# A nanobody against an alphaproteobacterial head-tail adaptor protein

The starting design was a nanobody that sat across the strands and C-terminal end of a head-tail adaptor protein from Alphaproteobacteria, using all three CDRs. Every structure and outcome here was computed, and none was measured in a lab.

Target sequence: MAVLTMTMMKAGAMRHQITLERMTETVQPSGAVTQIWASYATPRAEVVQQELTDYLSGAGEGTTGTIAFRLWYVPNVSTADRITYNGATYAISGVLEIANGRGLEIRAVTQ

Starting binder: DVQLQESGGGLVQAGGSLRLSCAASGSISSFALVGWWRQAPGKEREFVARISRSGIIKLADSVKGRFTISIDSAENTLALQMNRLKPEDTAVYYCFAIGWFEYWGQGTQVTVSS

Numbering runs sequentially along each chain and follows no antibody scheme. In CDR1, binder A32 and L33 lay against target A91, S93 and V109. CDR2 was the more polar side: binder R50, S54, I56 and K58 gathered around the target's terminal Q111, while R53 reached target T79 and I92. In CDR3, binder I98 rested on target T66 and V109, and W100 spread over target G94, V95, L96, E105 and R107.

A script chose the substitutions. Each trial was built on, and compared with, the best design so far, called the baseline.

## The strand face and the target's C-terminus

Trial 1 made L33V+F96L+G99A, and predicted affinity probably rose above the baseline. Binder V33 kept leucine's contact with target V109, A99 kept the backbone hydrogen bond to target S93, and position 96 had no steady contact before or after. Binder W100 gained a backbone-to-backbone hydrogen bond with S93. Alanine may have steadied CDR3, being less flexible than glycine, but this trial could not apportion credit. All three substitutions were carried forward.

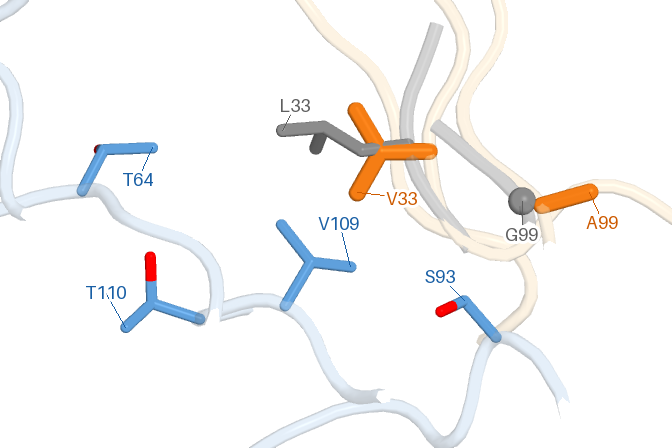
L33V and G99A near target S93 and V109, with old side chains gray, new ones orange and target residues blue. These views use one predicted model apiece and draw its polar contacts as dashes; the description keeps to bonds found in a majority of the models.

Trial 2 made A32S+S52G+F101M, and recognition of the target was predicted to deteriorate sharply. Binder A32 had lain against target A91 and S93, while S52 and F101 only grazed target Q111 and R107, respectively. The variant could not be placed reliably. Added polarity at 32 or a looser CDR2 might have hurt, but neither was tested alone.

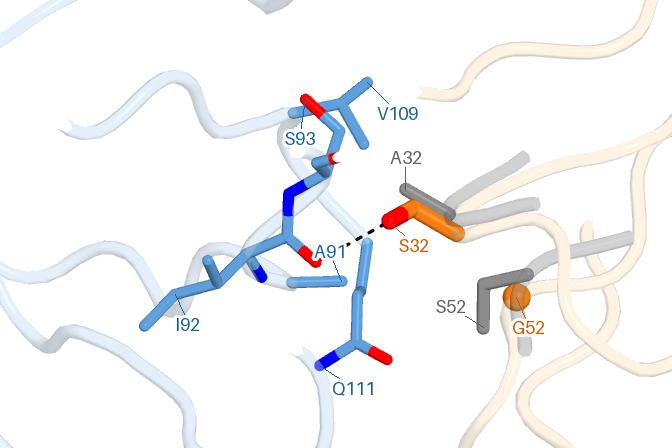
A32S and S52G with target A91, S93 and Q111.

Trial 3 made S52D, and modelled engagement with the target likely faded a great deal. No trustworthy binding arrangement emerged, although serine had hardly touched target Q111. Because Q111 ends the chain shown, aspartate may have been repelled by a terminal carboxylate, or may have been costly to shield from water.

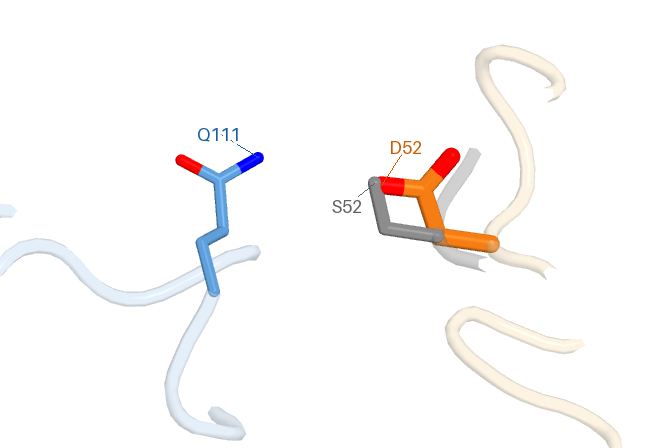
S52D beside target Q111.

## CDR3 beside the target helix

Trial 4 made E102I, which the prediction flagged as a possible affinity gain. Binder E102 had sat close to target E51, putting like charges together. Isoleucine only brushed target L56 and T66, but binder framework W37 now settled against L56, while W100 lost its recently gained bond to target S93. Relief of repulsion, along with a more nonpolar surface beside the helix, was a plausible explanation. E102I joined the baseline.

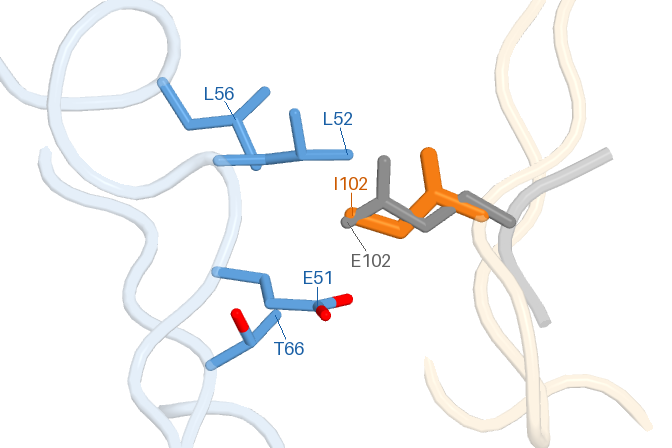
E102I among target E51, L52, L56 and T66.

## The polar contacts of CDR2

Trial 5 made S54T+L96F+A99E, and by prediction the binder may well have bound far less avidly. Binder T54 kept the hydrogen bond to target Q111 and touched the target's own W37. Binder F96 pressed on target L56, S52 met target Q111, and E99 kept the backbone bond to target S93. However, binder W37 left L56, and R50 and K58 lost their bonds to the backbone of target T110 and Q111, respectively. The added packing apparently did not repay those losses.

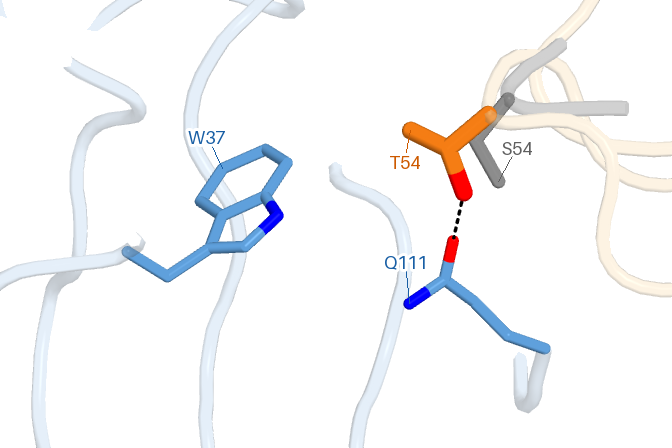
S54T with target W37 and Q111.

Trial 6 made R53Y+L96N+A99S, and computed affinity probably sank far below the baseline. Binder R53 had lain on target T79 and hydrogen-bonded to the backbone of T79 and I92; tyrosine engaged target A80 instead. Binder N96 and W37 were both out of steady contact with target L56, while S99 kept its backbone bond. Other contacts rearranged, with binder R50 trading the backbone of target T110 for that of G62. Losing the arginine and adding polarity near L56 were both reasonable suspects.

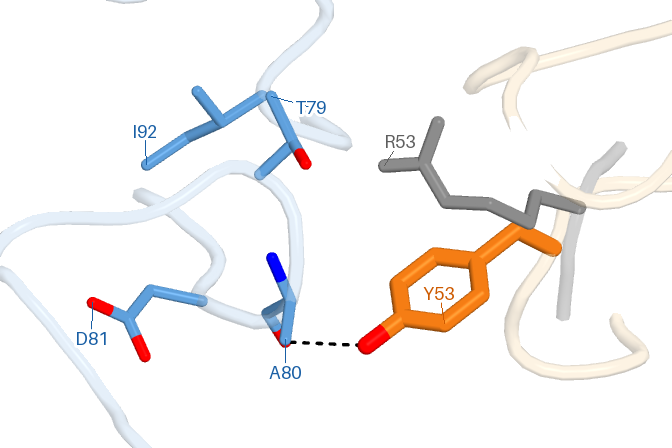
R53Y with target T79, A80, D81 and I92.

Trial 7 made R53T, and recognition was expected to deteriorate. Threonine made no steady contact, so the hydrogen bonds to target T79 and I92 disappeared. This single substitution showed that binder R53 mattered in its own right, probably because a long side chain ending in hydrogen bond donors can reach backbone carbonyls that a short one cannot.

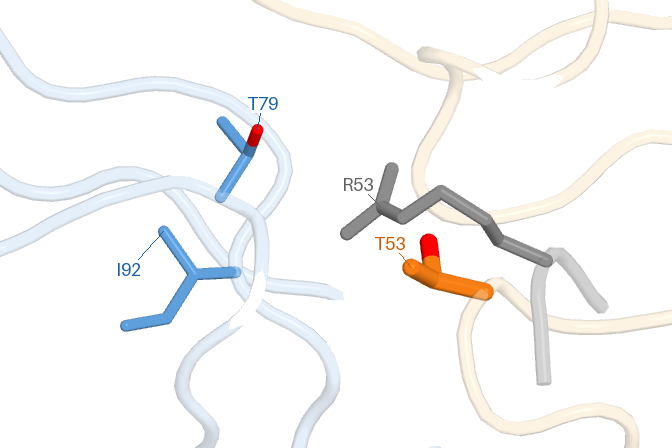
R53T with target T79 and I92.

Trial 8 made V33Y+R50E+A99S, and predicted engagement likely fell away steeply. Binder V33 had rested on target V109, R50 had bonded to target T64 and the backbone of T110 and Q111, and A99 had bonded to target S93. The variant had no dependable placement. Glutamate cannot donate hydrogen bonds as arginine does, and tyrosine might have crowded V109, but these effects were not separated.

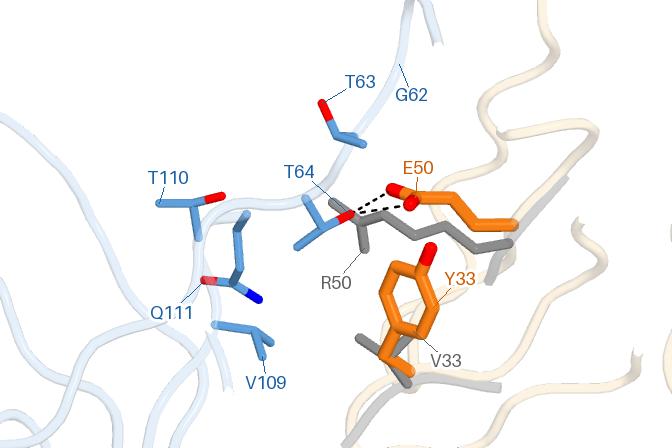
R50E and V33Y with target T64, V109, T110 and Q111.

Trial 9 made A32V+R53N+S54R and was flagged for a possible large loss of predicted affinity. Binder V32 added target A91 and V109 to alanine's contact with S93. However, N53 held nothing steadily, and R54 exchanged the bond to target Q111 for contact with target W37. The whole binder shifted, taking its W37 and W104 off target L56 and Y55 and breaking R50's bond to Q111. Extra local packing thus came alongside losses across the interface.

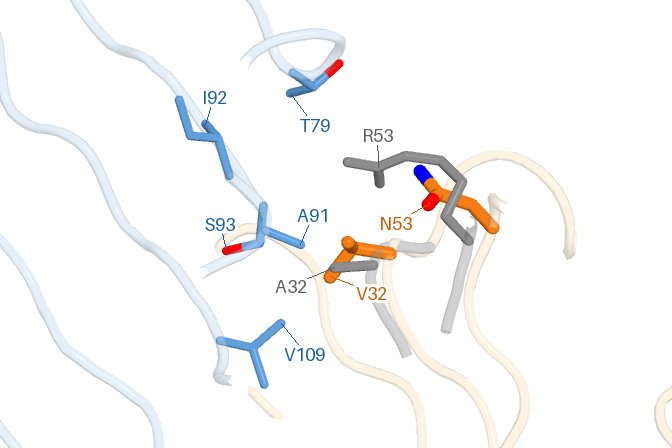
A32V and R53N with target T79, A91, I92, S93 and V109.

Trial 10 made R50F+L96P+I98L, and the modelled binder may well have held the target much less avidly. It found no convincing position. Phenylalanine could not supply R50's hydrogen bonds, proline might have distorted the base of CDR3, and leucine might have fitted target T66 and V109 less well than binder I98. Any of these could have contributed.

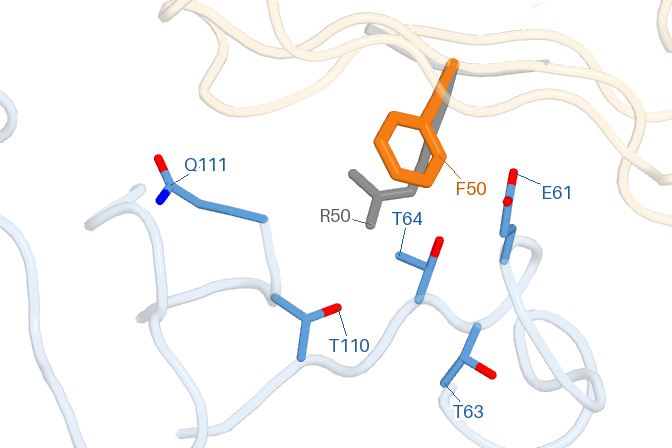
R50F, with the variant laid onto the earlier design's pose, near target T64, T110 and Q111.

## The edge of the helix patch

Trial 11 made I102R, and predicted affinity probably dropped below the baseline. Where isoleucine had only brushed the target, binder R102 formed a salt bridge with target E51, hydrogen-bonded to T53 and T66, and lay against T53. Binder W37 and F47 now met target D54, but W37 left target L56 and W104 left target Y55. Aromatic packing on the helix seemed to be worth more than the new polar bonds, which compete with water. Consistent with that, the W37 contact with L56 was absent with either charged residue at 102.

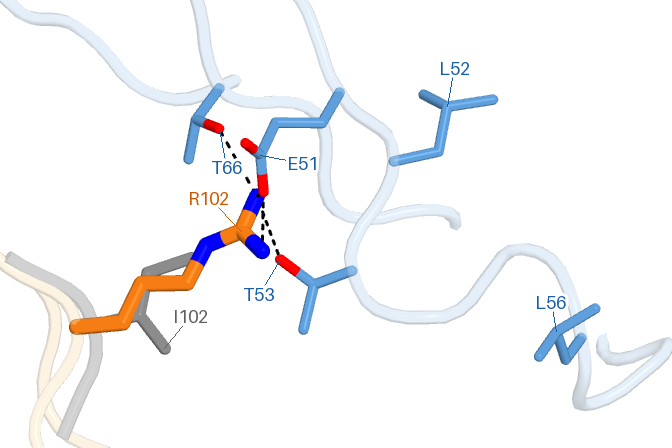
I102R with target E51, T53, L56 and T66.

## Around target T64 and Q111

Trial 12 made R50N, and recognition was predicted to worsen. Asparagine only skimmed target T64, and arginine's hydrogen bonds to T64, T110 and Q111 were gone. Polarity alone appeared insufficient here without arginine's reach or charge.

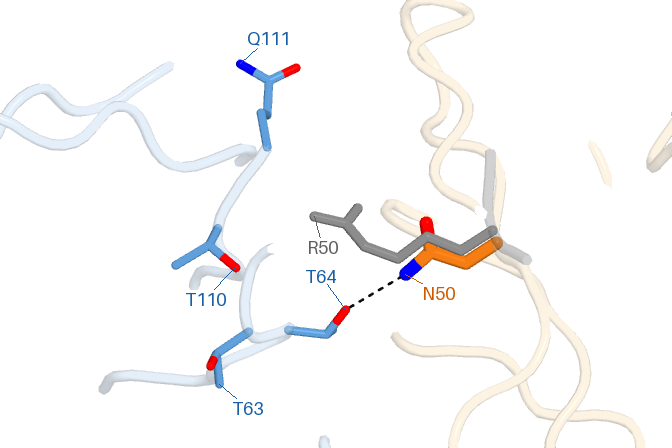
R50N with target T63, T64, T110 and Q111.

Trial 13 made S52N+I56V+L59I, and computed engagement likely weakened. Binder N52 touched target Q111 as lightly as serine had, but the shorter V56 no longer leaned on Q111, and S54 lost its hydrogen bond there. Binder I59 gave up a faint contact with target E61, while I102 settled onto target T66. A looser hold on Q111 could have explained the decline.

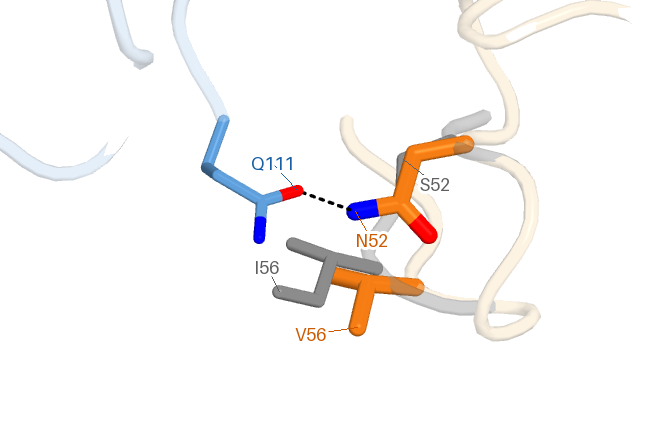
S52N and I56V around target Q111.

## The base of CDR3

Trial 14 made L96F, and the prediction pointed to a possible affinity loss. Restoring the binder's original phenylalanine turned a glancing contact with target L56 into fuller packing, so the contacts did not explain the result. The trial did isolate one part of trial 1, showing that leucine was preferred at this position, at least with I102 present.

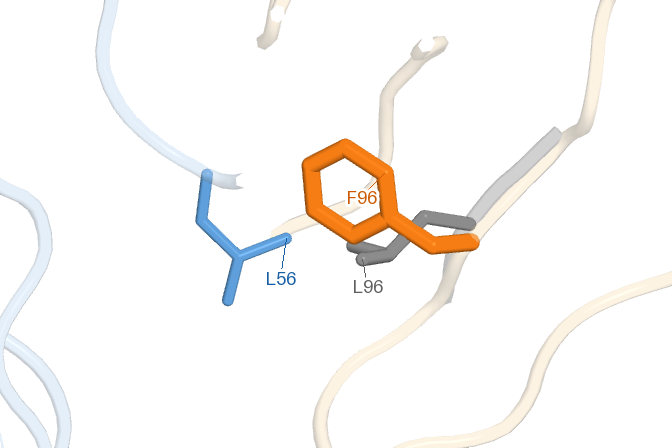
Binder L96F beside target L56.

## CDR2 and the neighbouring strand contacts

Trial 15 made R50I+S52L+L59F, and as modelled the binder may well have bound less avidly. Binder I50 lay on target T64 without arginine's hydrogen bonds, and L52 met target Q111 while I56 lost it. Binder F59 had no steady contact, and A32 gained one with target V109. Nonpolar contact seemed a poor replacement for the polar network.

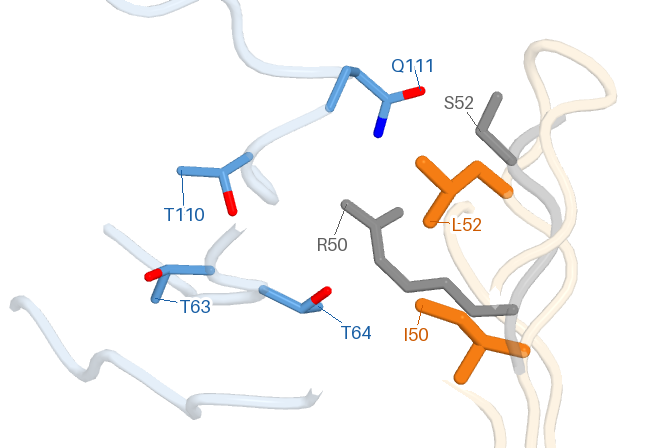
R50I and S52L with target T63, T64, T110 and Q111.

Trial 16 made R50M, and recognition was expected to deteriorate severely, with no credible placement on the target. Methionine is long and flexible but lacks arginine's charge and donors. Together with R50N, this suggested that binder position 50 needed both length and a guanidinium group. The contacts did not reveal why methionine fared worse than the combination containing isoleucine.

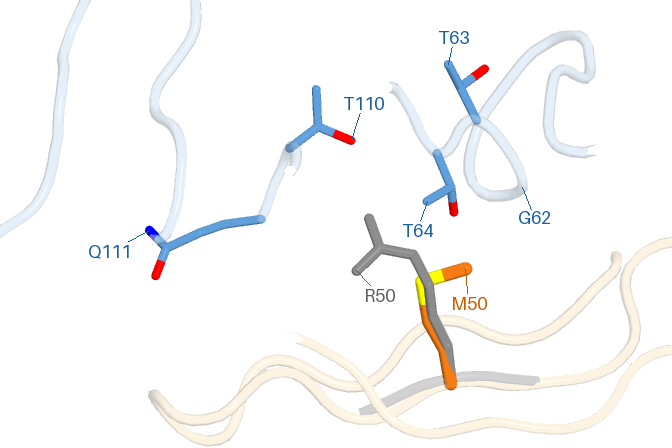
R50M, with the variant laid onto the earlier design's pose, near target T64, T110 and Q111.

Trial 17 made V33D+K58E+I98L, and predicted engagement likely faded drastically. The variant could not be positioned with confidence. Binder V33 and I98 had both covered target V109, and K58 had bonded to the backbone of target Q111. An acid against valine and another near the chain terminus were plausible liabilities, though I98L might also have contributed.

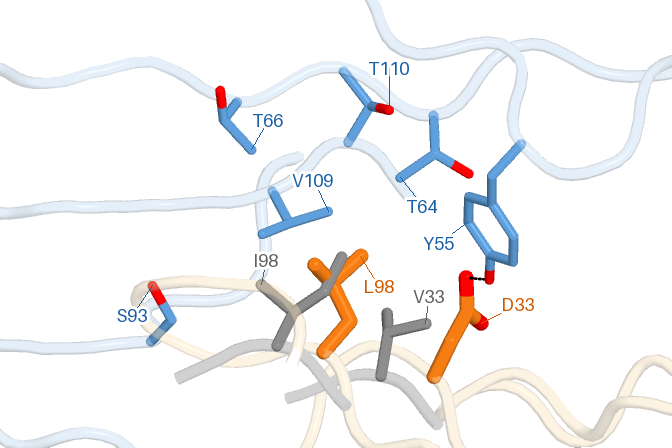
I98L and V33D with target T66, S93 and V109.

## The whole interface

The best design came from trial 4 and carried L33V+F96L+G99A+E102I. It was predicted to bind far better than the start, with moderate confidence in its modelled interface.

Final binder: DVQLQESGGGLVQAGGSLRLSCAASGSISSFAVVGWWRQAPGKEREFVARISRSGIIKLADSVKGRFTISIDSAENTLALQMNRLKPEDTAVYYCLAIAWFIYWGQGTQVTVSS

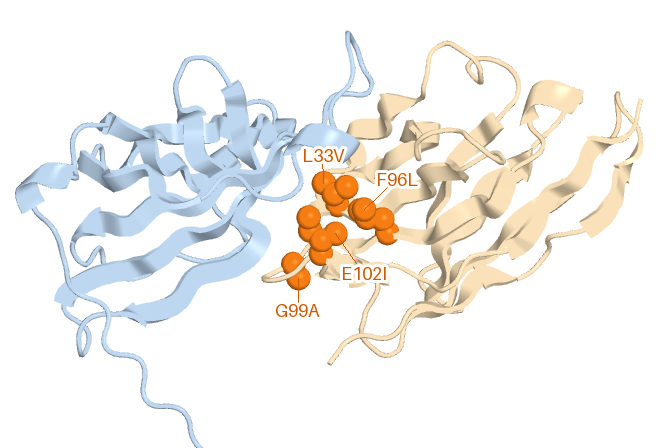
The final complex, with the target pale blue, the binder pale orange and side chains that differ from the start as orange spheres.

The predictions favored arginine at binder positions 50 and 53, where it could reach the target backbone, and single substitutions supported both. Around target Q111, they favored a small, neutral S52, with S54 and K58 supplying hydrogen bonds and I56 supplying packing, although those last three were changed only in combinations.

On the strands, the favored binder placed small nonpolar residues at 32, 33 and 99, isoleucine at 98 and tryptophan at 100, which was never varied. Beside the helix, the predictions preferred aliphatic side chains at binder 96 and 102, with framework W37 and W104 covering target L56 and Y55. Binder F47 also lay on target G62, and K64 paired with target E61.

The predictions argued against replacing either arginine, putting an acid at 52, placing either charge at 102, or returning to phenylalanine at 96. They also gave little reward to new contacts that came at the expense of the helix packing or the hydrogen bonds at the target's C-terminus.